Engineer: The binder covers a largely helical surface, edged by loops, on a DUF3788 domain-containing protein from Paenibacillus. It is an antibody Fv, numbered sequentially along each chain.

Target: MNSQRLCDKEVVPTEEQIYTFIGAEAKQAWIELSRFAEQNYDHQPELNFGGKNYGWNVRYRKSGKTLFAMFPEKEGFTVLLVLGKKEIEAYTGKMEEFGAYFKSVYEAAAQFHDGRWLWIKVHSIDELKDIVQMILIKKKPKKRG

Starting design: VH: QVQLQESGPGLVKPSETLSLTCTVSGFSYSNYPLHWVRQAPGKGLEWLGVISTSQQTYYNTPFTSRLTISVDTSKNQFSLKLSSVTAADTAVYYCARGHYVVLVHWGQGTLVTVSS VL: EIVLTQSPDFQSVTPKEKVTITCRASQSVSRYLHWYQQKPDQSPKLLIKHASELASGIPSRFSGSGSGTDFTLTINSLEAEDAATYYCQQLRDYPMTFGQGTKLEIK

Backbone model:
Amino acid sequence: MNSQRLCDKEVVPTEEQIYTFIGAEAKQAWIELSRFAEQNYDHQPELNFGGKNYGWNVRYRKSGKTLFAMFPEKEGFTVLLVLGKKEIEAYTGKMEEFGAYFKSVYEAAAQFHDGRWLWIKVHSIDELKDIVQMILIKKKPKKRG
Amino acid sequence: QVQLQESGPGLVKPSETLSLTCTVSGFSYSNYPLHWVRQAPGKGLEWLGVISTSQQTYYNTPFTSRLTISVDTSKNQFSLKLSSVTAADTAVYYCARGHYVVLVHWGQGTLVTVSS
Amino acid sequence: EIVLTQSPDFQSVTPKEKVTITCRASQSVSRYLHWYQQKPDQSPKLLIKHASELASGIPSRFSGSGSGTDFTLTINSLEAEDAATYYCQQLRDYPMTFGQGTKLEIK
């Protein structure tokens, strides 16, 4: 069965409904990635409906720019990262530090006018290392003085 | 629809180089990662390596000194060369189309026998 | 290198029986575990991808489950055409590896 998403615009998901839908292992990864973003960046989570095909998602945004987005799926979630030219160049210099799945997502990714779109499936905390590394390349974390 | 066909000599002498071609045909020329997998008679599947859409190669550890995987994109042809073969390299050799981390289409395979 | 160990190596089975095949990884592969069917003198055919997603055209009597290190392929109500060798495969990290195979024969 293909991954199911929350695609009914009229049914706005609660946090608890997202957790139940994505399952216990993915819940832990979702929470850890959310905590990483909130501890290291000023971007705020925003619930967004991405249309009938993409479904509901939580985007981390600041000043109209998205750092990344998380799309709940049955027993998992998908992270969207959009890479611009500088991030693509940085990845190329570090690509051997990334796992096979992340590399394959990068190779398969579509290039659009606003960047290269990486759709990375997450089922547990095991997938977070590469995602976090790419977020750190995309945007330097804030310093707290 | 994408079709894969392996070709090459069925018999190779010990110490020589095994050379195979995988021809991709069908509706659309599409850049896909292409994997090579072999299967010795009566044995399981053994991954040899992959060439990615950016022509990056990854080889299984025992083969890094003997294996070369390449592509001629103008012909939609992929090549495998395995040098210094022995009887242990006797196997059916498959090419397979990758999609992410999965092998979604397989060729029919070609048997290569290494014998004097 | 990630070693995949299947169990059992061989099983003689009766039609309509429920059959369970396991695959254990030497370290976590998350859900990057896939199943293939290979009938005699044929190339492998993808059955299950990402632990539990049925490949296109595969009958619903096949199912997969698991994540991390322990995975199961289940055939509900076995049919005669399911006599084959089954392989699990991972690509969480290079090199790609396969399990040693599980051969099912009809009694």

Analyst: That surface mixes nonpolar and charged side chains. Residues marked VH or VL are the binder's, and the rest are the target's. All structures and binding outcomes here come from a prediction model, not from measurement.

Engineer: What does glycine in place of VH Val101 do?

Analyst: This CDR-H3 valine rests against Tyr101. The mutation is predicted to be very harmful, and no reliable pose emerges. Glycine probably gives up nonpolar packing and loosens the loop.

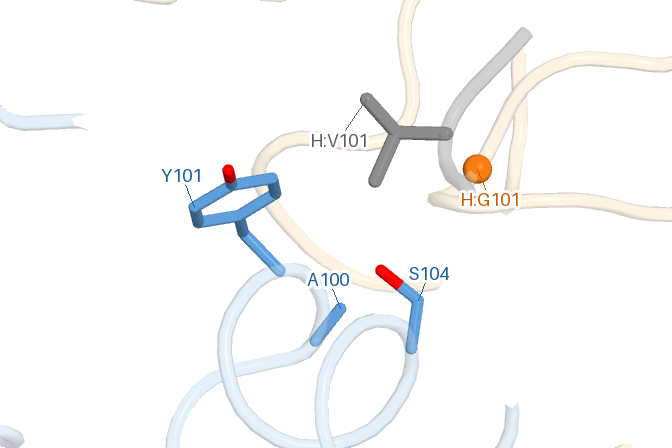
Glycine in place of VH Val101 near Ala100, Tyr101 and Ser104, with the old side chain gray, the new residue orange and the target blue. Dashes in these pictures mark polar contacts in a single prediction; the description keeps to bonds found in a majority of the models.

Engineer: And methionine in place of both VL Glu53 and VL Tyr94?

Analyst: The CDR-L2 glutamate has no steady contact, while the CDR-L3 tyrosine lies against Ala100. The variant scores far below the start and cannot be placed confidently. Losing the ring may matter, but neither mutation is isolated.

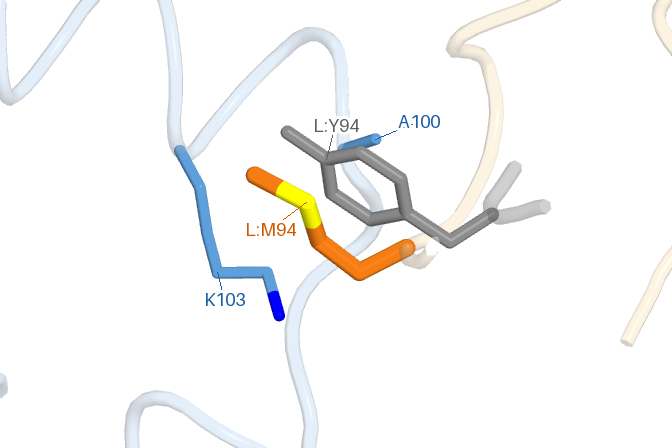
Methionine in place of VL Tyr94, near Ala100 and Lys103.

Engineer: What about phenylalanine in place of VH Tyr58, with arginine in place of VL Ser28?

Analyst: The CDR-H2 tyrosine hydrogen-bonds to Glu96, and the CDR-L1 serine to Asp126. Predicted binding is reduced, and the pose is uncertain. Both mutations remove a hydroxyl facing an acid, so either could be responsible.

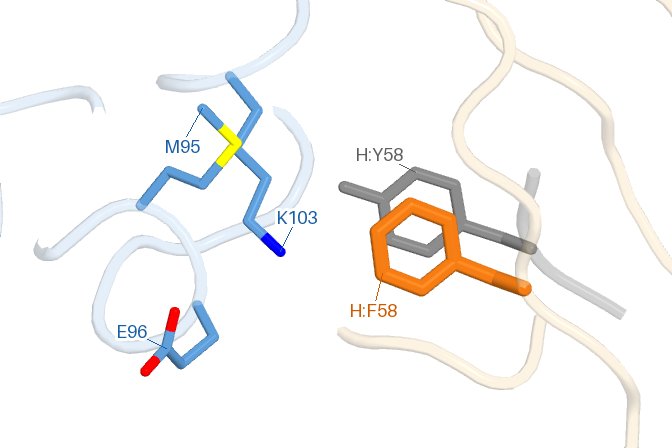
Phenylalanine in place of VH Tyr58, near Met95, Glu96 and Lys103.

Engineer: Glutamate in place of VL Asp93?

Analyst: This CDR-L3 aspartate only grazes Gly99 and Ala100. The mutation is expected to hurt badly, leaving no dependable pose. The charge is the same, and the contacts do not explain so large an effect.

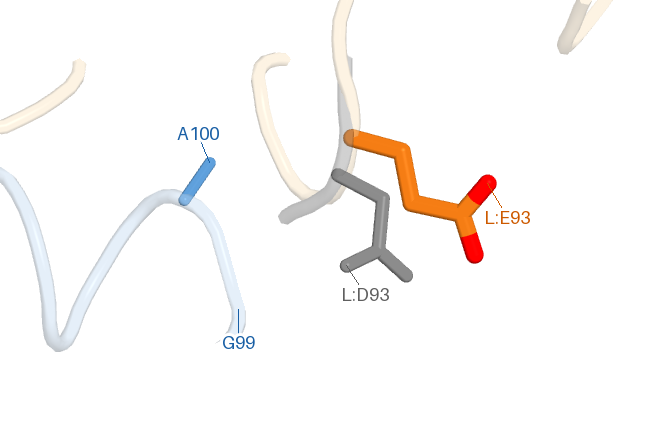
Glutamate in place of VL Asp93, near Gly99 and Ala100.

Engineer: How does phenylalanine in place of VH Val101 fare?

Analyst: Replacing the valine that meets Tyr101 gives a much poorer predicted binder, with no settled pose. Since glycine also fares badly, the site seems to need a compact side chain that fills it without crowding.

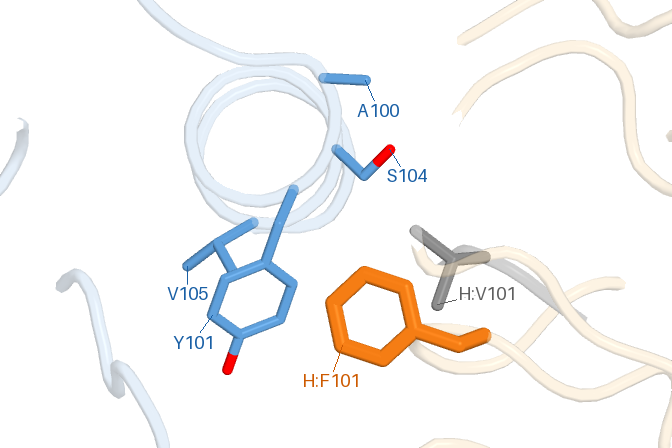
Phenylalanine in place of VH Val101, near Ala100, Tyr101, Ser104 and Val105.

Engineer: And glycine in place of VH Gln55, with serine in place of VH Tyr100?

Analyst: The CDR-H2 glutamine has no lasting contact, while the CDR-H3 tyrosine covers Ser104, Val105 and Ala108. This variant scores far below the start, and its placement is unclear. Lost ring packing is plausible, though the glycine may contribute.

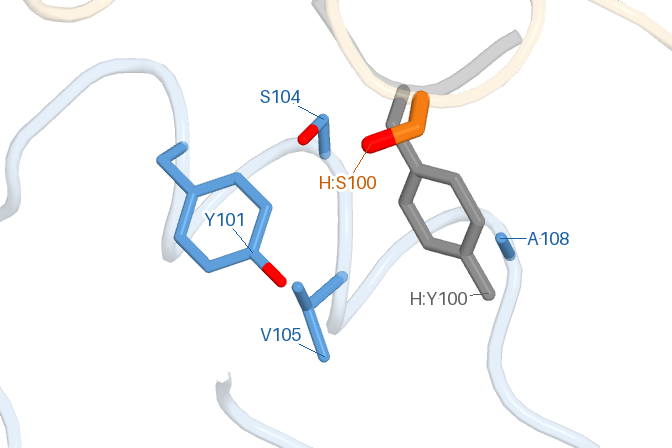
Serine in place of VH Tyr100, overlaid on the earlier pose near Tyr101, Ser104, Val105 and Ala108.

Engineer: What about lysine in place of VH Gln56?

Analyst: This CDR-H2 glutamine brushes Met95 and Glu96. Predicted binding is greatly improved, and the variant becomes the working design. The lysine forms a salt bridge with Glu96, and VH Val101 gains packing against Ala100. Pairing opposite charges likely turns a marginal contact into a useful one.

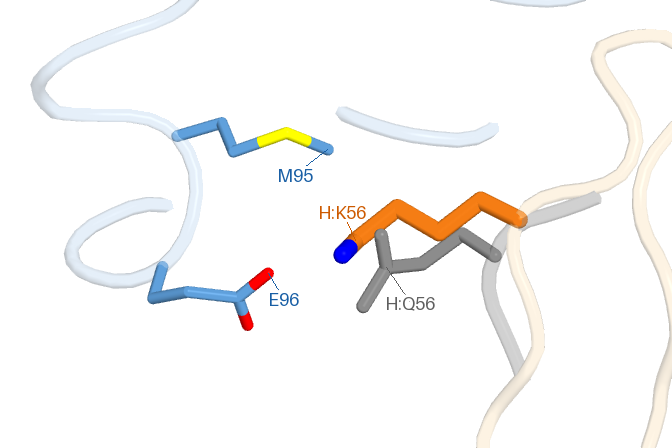
Lysine in place of VH Gln56, near Met95 and Glu96.

Engineer: Phenylalanine in place of VL Leu91, with tyrosine in place of VL Arg92?

Analyst: Both CDR-L3 residues meet Ala100, the leucine by packing and the arginine through a hydrogen bond between backbones. The pair scores below the working design. Phenylalanine still touches Ala100, but tyrosine bonds to the backbone of Asp126 instead. Among other shifts, VH Tyr58 loses Glu96 and VH Tyr100 loses Tyr101. The added rings may disturb how the Fv sits.

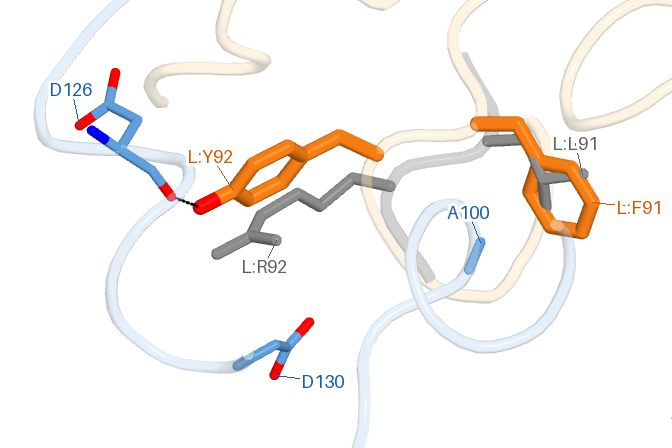
Phenylalanine in place of VL Leu91 and tyrosine in place of VL Arg92, near Ala100, Asp126 and Asp130.

Engineer: What does serine in place of VH Tyr100 do alone?

Analyst: In the working design, the ring spans Tyr101, Ser104, Val105 and Ala108. The mutation is predicted to be very harmful. Serine only skims Ala108 and Trp119, the binder shifts, and the VH Lys56 salt bridge disappears. The ring probably anchors the Fv on the helix.

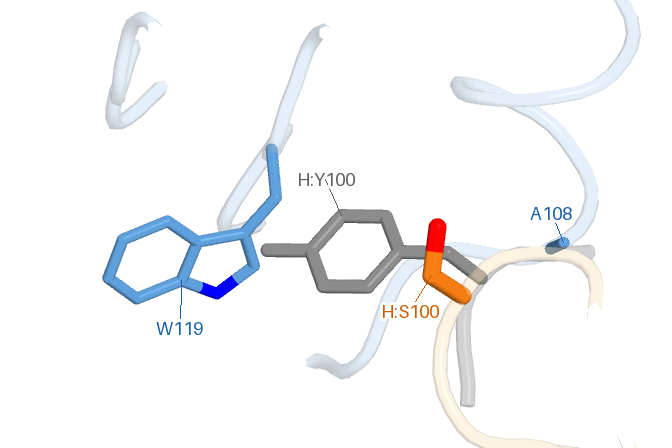
Serine in place of VH Tyr100 near Ala108 and Trp119, with the old binder overlaid on the new pose.

Engineer: And isoleucine in place of VH Tyr100?

Analyst: This removes the same ring from the same helix, and predicted binding is sharply reduced. Isoleucine keeps Tyr101, Ser104 and Val105 and adds a backbone hydrogen bond to Ser104, but misses Ala108, while VH Val101 loses Ala100. Together with the serine result, this suggests that the ring's breadth matters beyond simple hydrophobicity.

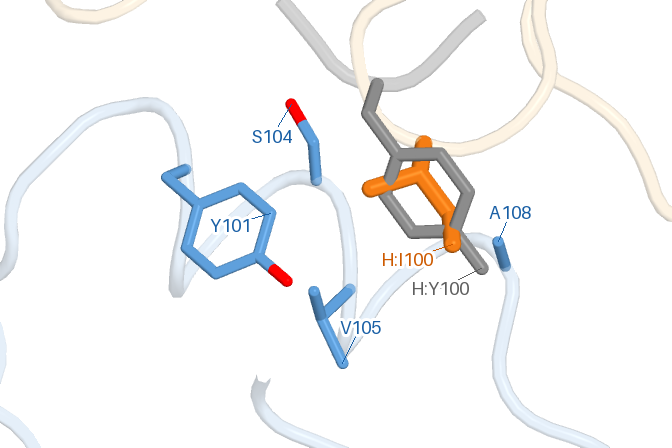
Isoleucine in place of VH Tyr100, near Tyr101, Ser104, Val105 and Ala108.

Engineer: Glycine in place of VH Ser52, with alanine in place of VH Ser54?

Analyst: Both CDR-H2 serines hydrogen-bond to Glu107. The variant is a far poorer predicted binder, without a trustworthy pose. Removing both hydroxyls may leave that carboxylate short of partners, though their separate roles are unresolved.

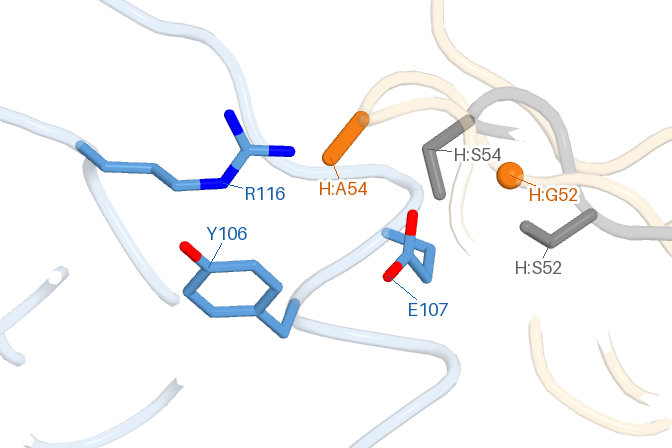
Glycine in place of VH Ser52 and alanine in place of VH Ser54, near Tyr106, Glu107 and Arg116.

Engineer: What about threonine in place of VH Ser54?

Analyst: The serine holds Glu107 through both backbone and side chain. The mutation is expected to hurt. Threonine retains a hydroxyl yet makes no steady contact, perhaps because its extra methyl fits poorly.

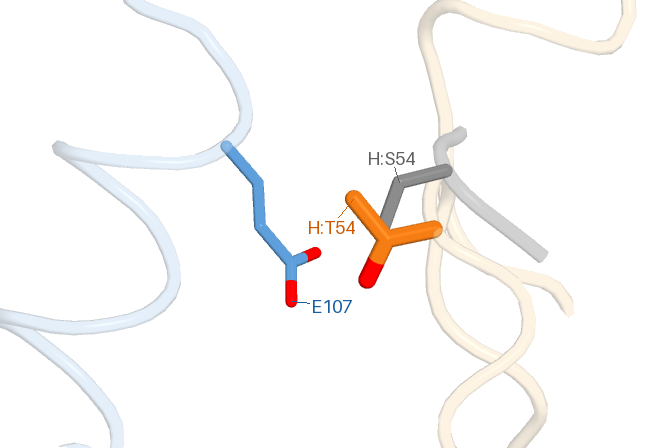
Threonine in place of VH Ser54, with Glu107.

Engineer: And isoleucine in place of VH Tyr29, with alanine in place of VL Leu91?

Analyst: The CDR-H1 tyrosine has no stable target contact, and the leucine leans on Ala100. The pair is predicted to be helpful and joins the working design. Isoleucine also lacks steady contact, and alanine only grazes Ala100 and Tyr101. CDR-H2 rearranges: VH Thr53 switches to the backbone of Glu107, VH Ser54 loses its hydrogen bonds there, VH Lys56 packs against Glu107, and VH Tyr58 against Lys103. The Fv may settle more comfortably, but neither mutation alone can be credited.

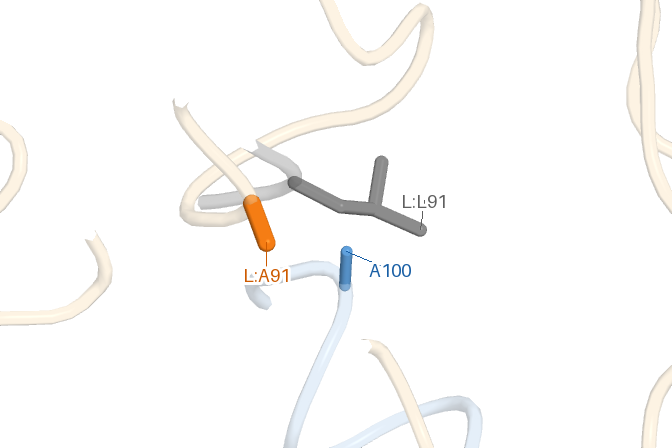
Alanine in place of VL Leu91, near Ala100.

Engineer: How does leucine in place of VL Arg31 fare?

Analyst: This CDR-L1 arginine now forms a salt bridge with Glu25. The variant scores far below the working design and has no convincing pose. The likely cause is that leucine cannot replace the charge pairing.

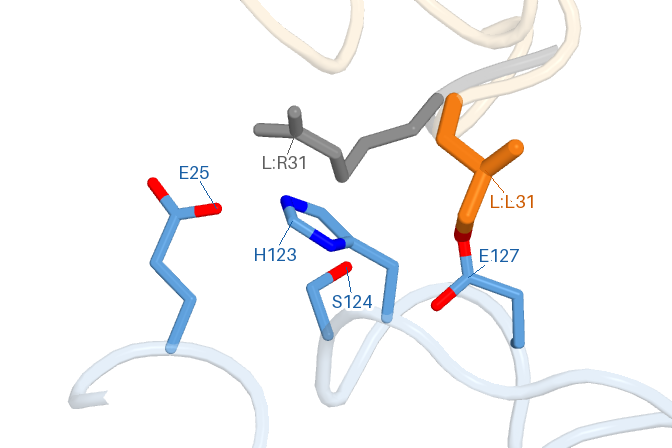
Leucine in place of VL Arg31, near Glu25, His123, Ser124 and Glu127.

Engineer: Isoleucine in place of VH Tyr58, with serine in place of VL Arg31?

Analyst: The tyrosine lies against Lys103 and Glu107, hydrogen-bonding to the latter, and the arginine pairs with Glu25. Predicted binding is greatly reduced. The binder adopts another pose, where isoleucine has no steady partner and serine just reaches Lys129. Either loss could unseat it.

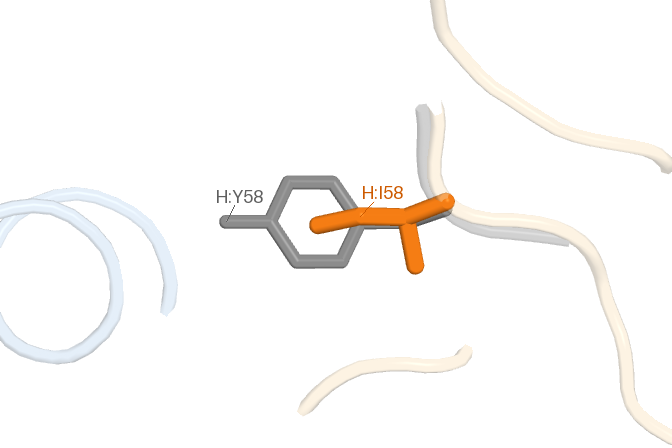
Isoleucine in place of VH Tyr58, with the old binder overlaid on the new pose.

Engineer: Which design ranks highest overall?

Analyst: The one with lysine in place of VH Gln56, isoleucine in place of VH Tyr29 and alanine in place of VL Leu91. It is a far better predicted binder than the start, with moderate confidence in its interface.

Final design: VH: QVQLQESGPGLVKPSETLSLTCTVSGFSISNYPLHWVRQAPGKGLEWLGVISTSQKTYYNTPFTSRLTISVDTSKNQFSLKLSSVTAADTAVYYCARGHYVVLVHWGQGTLVTVSS VL: EIVLTQSPDFQSVTPKEKVTITCRASQSVSRYLHWYQQKPDQSPKLLIKHASELASGIPSRFSGSGSGTDFTLTINSLEAEDAATYYCQQARDYPMTFGQGTKLEIK

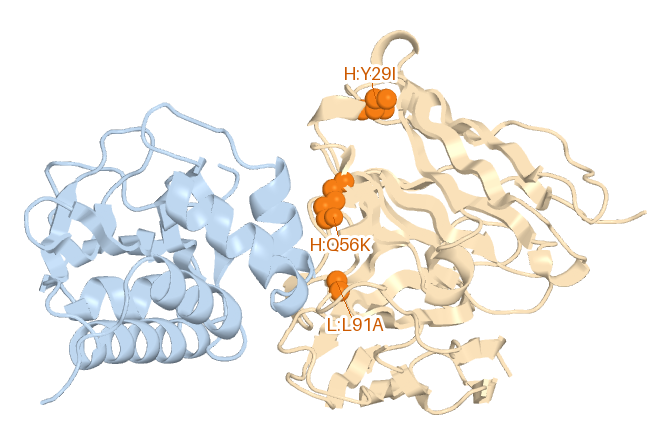
The final complex, with the target pale blue, the binder pale orange and side chains that differ from the start as orange spheres.

Engineer: What does this target want from a binder?

Analyst: The predictions favor close nonpolar packing on the helix around Ala100, Tyr101 and Val105, with a broad ring at VH Tyr100 and a compact side chain at VH Val101. VL Tyr32, VL Tyr94 and the backbone of VL Arg92 support that center.

Around it, they favor positive charges and hydroxyls facing acids: VL Arg31 at Glu25, and the small CDR-H2 serines and VH Tyr58 at Glu107. VH Lys56 is favored too, although in the final model it packs against Met95 and Glu107 without its earlier salt bridge.

They argue against shrinking either CDR-H3 anchor, enlarging VH Val101, branching VH Ser54, lengthening VL Asp93, neutralizing VL Arg31, or placing rings at VL positions 91 and 92 together.